Engineer: What surface does the binder cover? The target is a mycothiol-dependent maleylpyruvate isomerase metal-binding domain-containing protein, and the design is a 72-residue minibinder.

Target: MVTDPVLDAFAAEAGRLAEAVASVGVEEWALPTRCSPWTVAGLLGHVVTVIGWIPGMLGGEAPLSADVSARAYYRADKRFSPESNSVRIALGIERAGSGGPALAREFLALQERVVGLCRLESPDRVVRTRHGDAMLLTDFLVTRIVEVGLHGVDLADALGREPWLTPAAAAVLKDLYGTGEVVGMDDVTLLKMLSGRLPASGIDLAGSNPLTLG

Starting binder: SLEEEIESYIKKVEDILDKHPKLDNYVIVDIFLLLHKAAILLEELGDKNPELAKRYMKIRKRAIKSIKKSLQ

The two are predicted to dock like this:
């Protein structure tokens, strides 16, 4: 069994999200999120979709070497174009269906399966992403922590709940932004500012904020 | 070019640090976002300009020192 701090952070955060969504009420599934046009159901459907790519990627032929880091994954290219975003939106909505306890149970089962599969891999495992990037599995998992962590914050906000971001996931996200040495600022506040979820100064972030739709 | 963009981000961080002996949280985030933009482009550039990479590391170290002092 391979022990990986990034995988441990993903497992903790995904588990926390699964716990949180287990208590989403019938009417709450329809609440809007900042990630328009996704409701709570649509946003969780998106998270299920993008985490669900991992089993297929692990079943595919491993590329010979990685050439894209977690940071480089978020470079400006057509994966963040309006056309790609429209497909992403539609897939999340389709996966969500009407939401509800079935979607929450689906996420719980999926994240447990994904963690189990990833623990069987070597620390050097390389995967091919749907976008064609050759990445170390551990670097790809950083991008999945963005999905469960930052969208976890979005879900908490939509539900009127306190954010449930784990310290381990916060550390990974802060390292992704190069801010791992920051002490004295609340992690959720810092990450919201870095990701464009809260105002920062007047610097134009549109082309430089490649993180998830939201 | 990638190099011109990287130099622009580095210069903006230098200017901020020269102008602001004490940094508030908004300016701190601005600095990190500029450094993050530069880091992404440096990864894309690879080993083609080691002097630019050194300049980036130098301004990053200077920035971190000033940020830590401001946050105490």
């Amino acid at each position: 069994m391979v022990t990986d701090p990034v995988l441990d952070a993903f497992a903790a955060e995904a588990g926390r999200l699964a716990e949180a969504v287990a208590s989403v009420g019938v009417e709450e599934w329809a609440l809007p999120t900042r990630c328009s046009p996704w409701t709570v159901a649509g946003l969780l459907g998106h998270v299920v979709t993008v985490i669900g790519w991992i089993p297929g990627m692990l079943g595919g032929e491993a590329p010979l070497s990685a050439d894209v880091s977690a940071r480089a994954y978020y470079r400006a290219d057509k994966r963040f174009s309006p056309e790609s975003n429209s497909v992403r939106i539609a897939l999340g909505i389709e996966r969500a269906g009407s939401g509800g306890p079935a979607l929450a149970r689906e996420f719980l089962a999926l994240q447990e399966r994904v963690v189990g599969l990833c623990r069987l891999e070597s620390p050097d495992r390389v995967v091919r992403t749907r976008h064609g990037d050759a990445m170390l599995l551990t670097d790809f998992l950083v991008t999945r922590i963005v999905e469960v962590g930052l969208h976890g914050v979005d879900l908490a906000d939509a539900l009127g709940r306190e954010p449930w971001l784990t310290p381990a996931a916060a550390a990974v996200l802060k390292d992704l932004y190069g801010t791992g040495e920051v002490v004295g600022m609340d992690d959720v506040t810092l990450l919201k500012m870095l990701s464009g979820r809260l105002p920062a100064s007047g610097i134009d972030l549109a082309g430089s904020n490649p993180l998830t739709l939201g | 070019s990638l190099e011109e963009e990287i130099e622009s981000y580095i210069k903006k961080v230098e200017d901020i640090l020269d102008k602001h002996p004490k940094l508030d949280n908004y300016v701190i985030v601005d600095i990190f976002l500029l450094l993050h933009k530069a880091a992404i482009l440096l990864e894309e550039l690879g080993d083609k300009n080691p002097e630019l990479a050194k300049r980036y590391m130098k301004i990053r170290k200077r920035a971190i020192k000033s940020i830590k002092k401001s946050l105490q």

Analyst: It covers a patch of helices and loops, mostly with its own helix 2. The target offers hydrophobic side chains, including Met193, Leu194, Ile203 and Leu205, with Arg71 and Arg75 toward one end. All structures and outcomes here are computed, and none has been measured experimentally.

Engineer: Call the best design so far the parent. What does His36Asp do in binder helix 2?

Analyst: Predicted affinity is far lower. Histidine lies against the target's Arg71 and Tyr177, whereas the aspartate variant cannot be placed reliably. A short, charged side chain probably suits this site poorly, despite the nearby arginine.

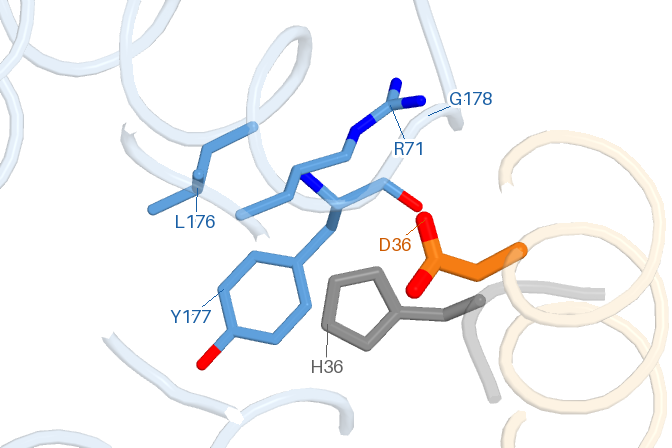
His36Asp near target Arg71 and Tyr177, with the old side chain gray, the new one orange and target residues blue. Each close-up shows one of several predicted models, with close polar atoms joined by dashes; the description keeps to bonds found in a majority of the models.

Engineer: And Ile40Phe, one turn along?

Analyst: It is expected to be a much weaker binder. Isoleucine rests against target Arg71 and Arg75, and with phenylalanine no dependable binding arrangement emerges. The rigid ring may be too bulky to fit beside the arginines.

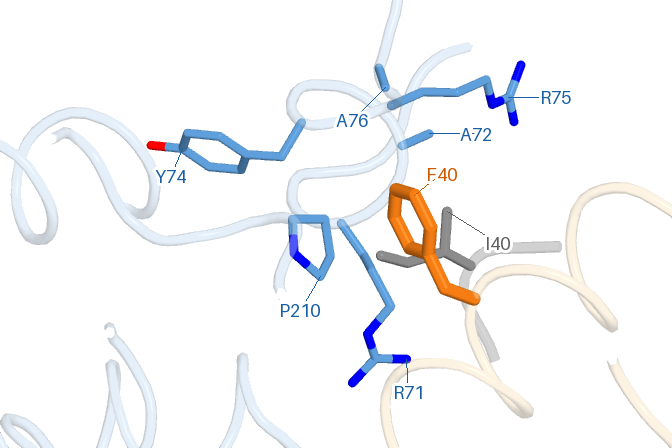
Ile40Phe with target Arg71, Ala72 and Arg75.

Engineer: What about Asp30Glu, earlier in that helix?

Analyst: It scores below the parent. Aspartate hydrogen-bonds to target Ser201 and touches Ile203. Glutamate meets both and reaches Leu205, but loses the hydrogen bond, suggesting that its extra carbon puts the carboxylate out of position.

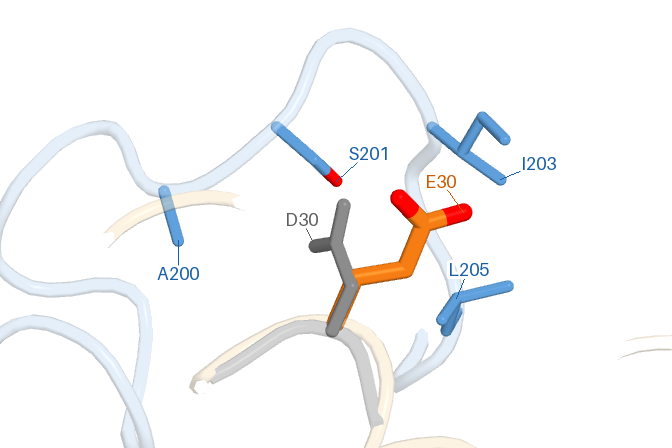
Asp30Glu with target Ser201, Ile203 and Leu205.

Engineer: How does His36Phe fare?

Analyst: It is predicted to bind much more tightly, and becomes the parent. Phenylalanine keeps histidine's contacts with target Arg71 and Tyr177 and, in this model, also reaches Leu211. A nonpolar ring plausibly fits better against the tyrosine and the arginine's hydrocarbon stem, with no ring nitrogens needing hydrogen-bond partners.

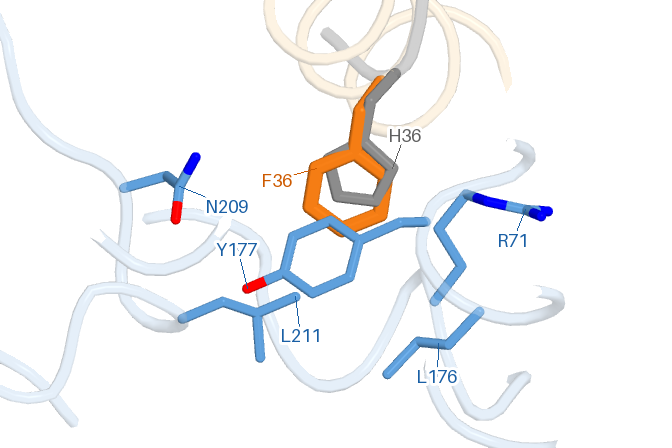
His36Phe with target Arg71, Tyr177 and Leu211.

Engineer: What happens next door with Lys37Thr?

Analyst: The change is predicted to be deleterious. The parent's lysine reaches target Asn209, while threonine finds no lasting partner, and binder Val29 loses touch with target Ala200. Threonine may simply be too short to reach the loop.

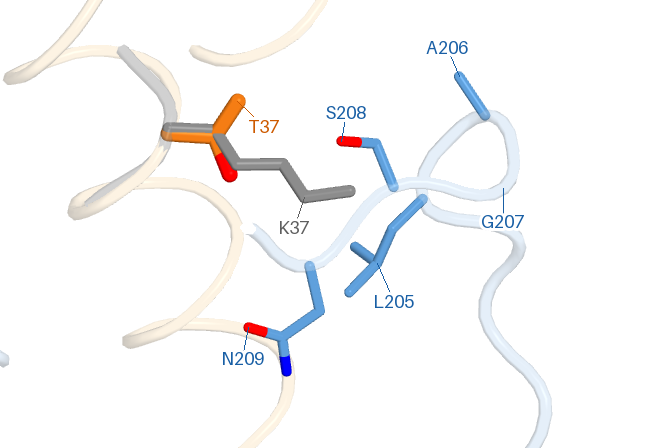
Lys37Thr with target Ser208 and Asn209.

Engineer: And Asn25Arg, near the start of helix 2?

Analyst: Predicted affinity is higher, so it joins His36Phe in the parent. Both asparagine and arginine lie against target Met185, so the contacts don't explain the gain. The longer side chain might cover the methionine more fully.

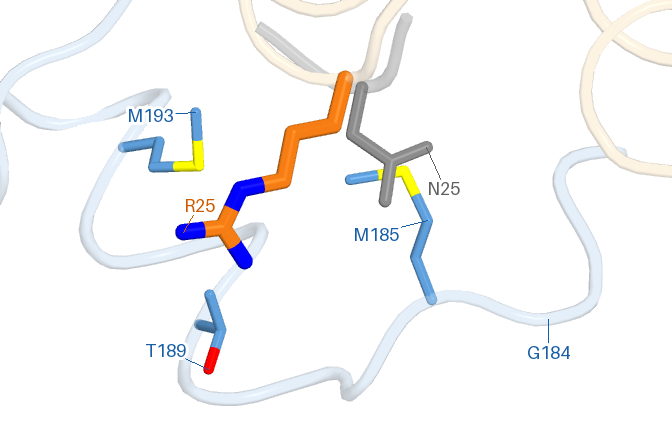
Asn25Arg with target Gly184 and Met185.

Engineer: What does Phe32His do, mid-helix?

Analyst: This variant is predicted to bind far more weakly. Phenylalanine covers target Gly178, Thr179 and Val182. Histidine keeps only Thr179, adding a hydrogen bond to it, and binder Arg60 loses its bond to the Gly178 backbone. Gains elsewhere, including a bond from binder Arg25 to the target's Gly184 backbone, apparently cannot make up for that and the lost nonpolar packing.

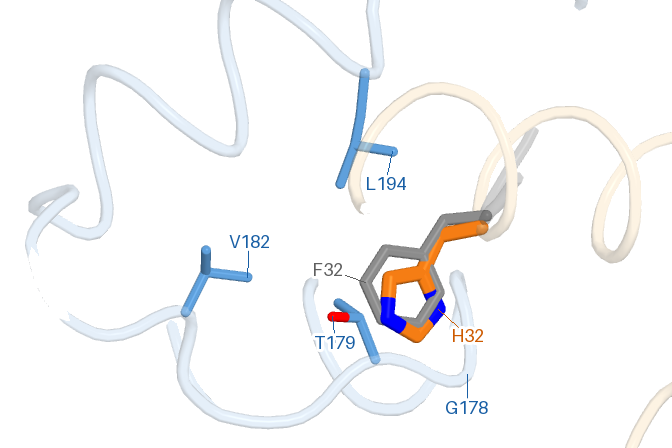
Phe32His with target Gly178, Thr179 and Val182.

Engineer: How about Ile64His, in helix 3?

Analyst: It is predicted to be neutral, and the parent stays. Isoleucine has no persistent target contact in this parent. Histidine touches target Thr179, but binder Ile16 loses target Ile203 and binder Phe32 loses target Gly178, so the effects may cancel.

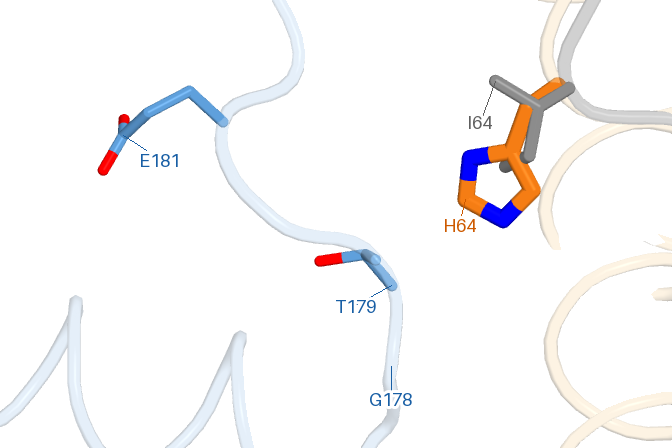
Ile64His with target Gly178, Thr179 and Glu181.

Engineer: And Leu71Phe, at that helix's end?

Analyst: It is expected to be a weaker binder. Either side chain meets target Val183, so the contacts give no clear reason. The larger ring may be harder to accommodate against this loop.

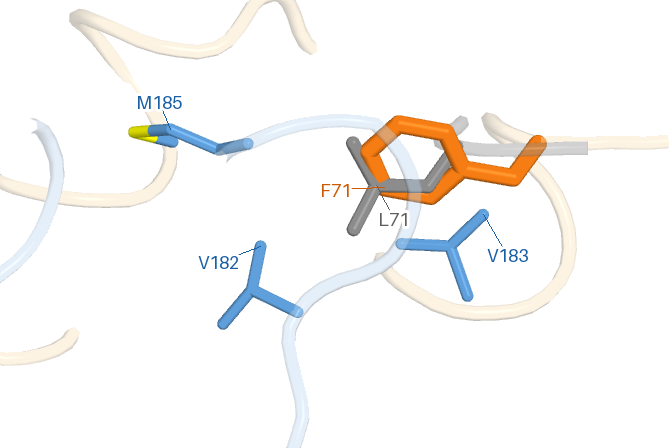
Leu71Phe with target Val182, Val183 and Met185.

Engineer: Back in helix 2, what about Leu33Val?

Analyst: Predicted affinity is lower. Leucine spans target Leu194 and Leu205, whereas valine reaches only Leu194. Binder Glu43 gains a contact with target Ala72, but the shorter side chain probably leaves the hydrophobic patch underfilled. Valine also favors helices less.

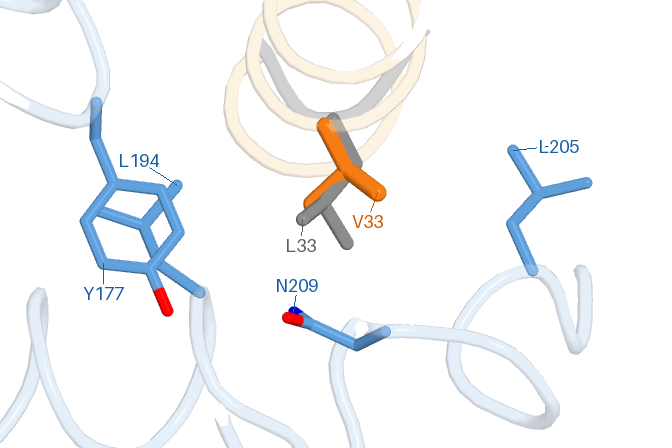
Leu33Val with target Leu194 and Leu205.

Engineer: How does Phe36Leu compare?

Analyst: It scores below the parent. Leucine keeps target Arg71 and Tyr177 and touches Leu211, which phenylalanine does not reach in the current parent. Binder Glu43 loses its salt bridge to target Arg71, although other contacts appear, including a bridge from binder Arg60 to target Glu181. This suggests that the flat nonpolar ring matters more than reaching Leu211.

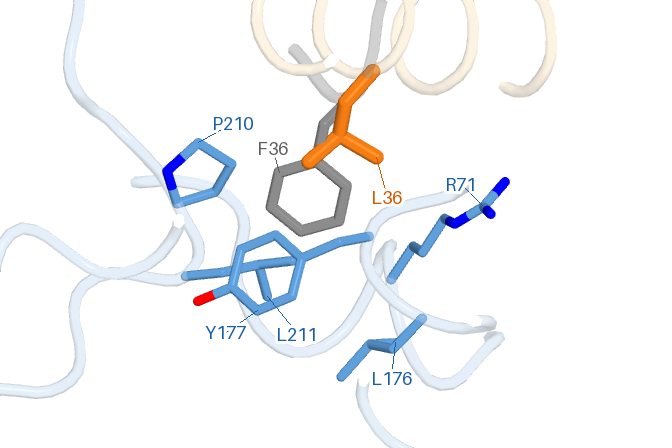
Phe36Leu with target Arg71, Tyr177 and Leu211.

Engineer: What does Leu71Ser do in the binder's helix 3?

Analyst: Predicted affinity is about the same, and leucine is retained. Serine still touches target Val183. Taken with the phenylalanine variant, this implies that the position needs little hydrophobic surface and has limited room for bulk.

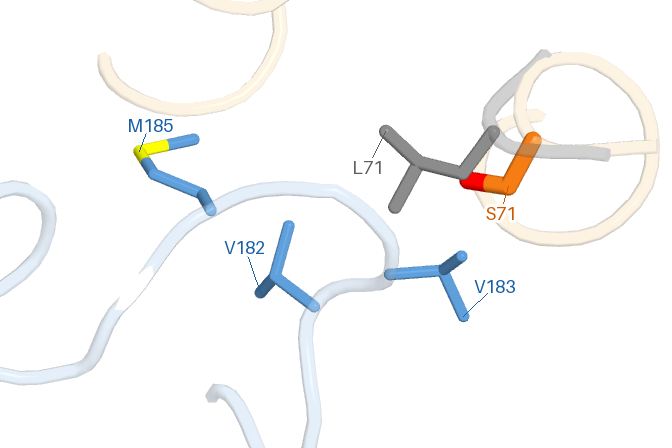
Leu71Ser with target Val182, Val183 and Met185.

Engineer: And Ala39Glu, in helix 2?

Analyst: That variant is predicted to bind more weakly. Alanine only grazes target Arg71, while glutamate lies against it and forms a salt bridge. Binder Leu33 gains target Tyr177, but binder Glu43 loses its packing against the arginine. The two glutamates may compete for one partner, and a new salt bridge need not repay the cost of stripping water from a charge.

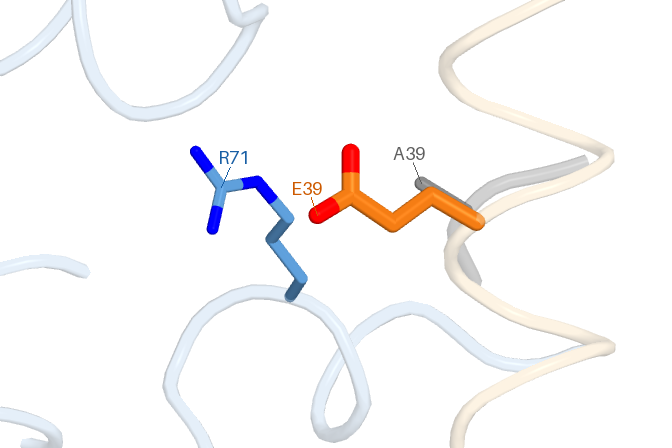
Ala39Glu with target Arg71.

Engineer: What about Ile28Thr, in the same helix?

Analyst: It scores about level with the parent and is not carried forward. Neither residue engages the target consistently, which may explain the tolerance. Binder Ile16, Phe32 and Leu34 lose contacts with target Ile203, Gly178 and Leu205 respectively, at no evident cost.

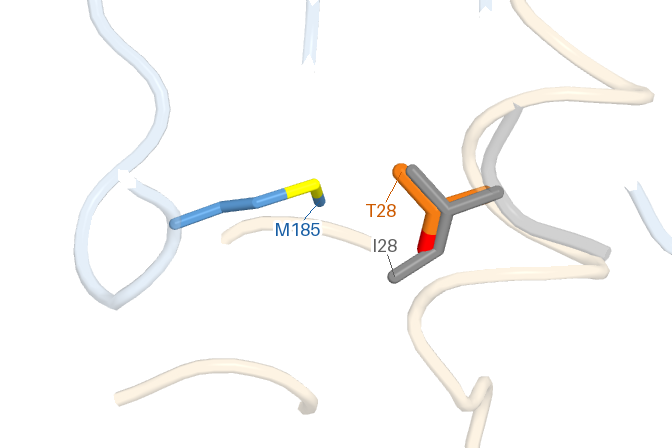
Ile28Thr with target Met185.

Engineer: And nearby Tyr26Phe?

Analyst: The change is predicted to be neutral, so tyrosine stays. Tyrosine touches target Met193 and Ala200, and phenylalanine keeps only Met193. The hydroxyl and that Ala200 contact therefore seem dispensable.

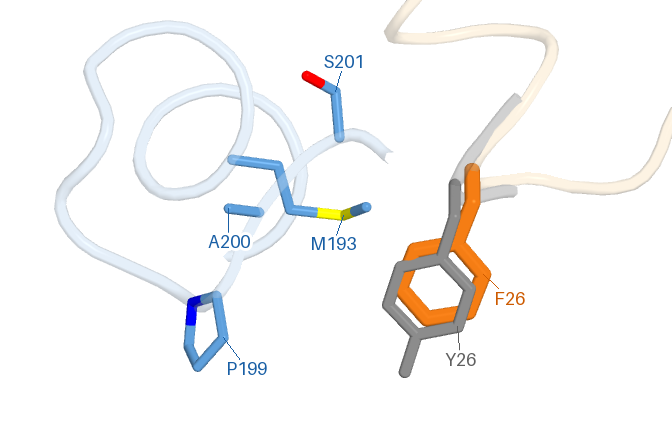
Tyr26Phe with target Met193 and Ala200.

Engineer: Which design comes out best overall?

Analyst: The one carrying Asn25Arg/His36Phe. It is predicted to bind far more tightly than the starting binder, with a confidently modelled interface.

Final binder: SLEEEIESYIKKVEDILDKHPKLDRYVIVDIFLLLFKAAILLEELGDKNPELAKRYMKIRKRAIKSIKKSLQ

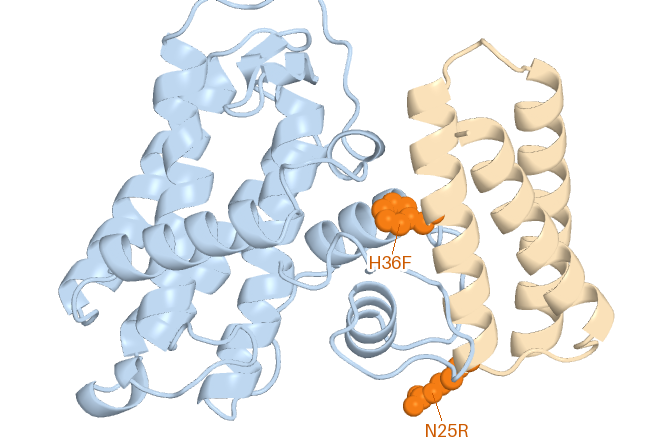
The whole final complex, with the target pale blue, the binder pale orange and the Asn25Arg/His36Phe side chains as orange spheres.

Engineer: So what does this target want from a binder?

Analyst: The predictions favor a closely fitted nonpolar face on binder helix 2: Phe32 over target Gly178, Thr179 and Val182, Leu33 spanning target Leu194 and Leu205, Phe36 against target Arg71 and Tyr177, and Ile40 beside target Arg71 and Arg75. Around that face, they favor long side chains at binder Arg25 and Lys37, and the short Asp30 bonding to target Ser201. The best design also keeps binder Glu43 paired with target Arg71, and binder Arg60 bonded to the target's Gly178 backbone, though neither position is varied.

They disfavor histidine or aspartate in place of the phenylalanine at binder position 36, leucine there too, histidine at 32, a shorter side chain at 33 or 37, phenylalanine at 40 or 71, and glutamate at 30 or 39. Positions 26, 28 and 64 appear more tolerant, each on the evidence of one variant. Overall, they favor preserving the nonpolar fit over trading it for an extra hydrogen bond or salt bridge.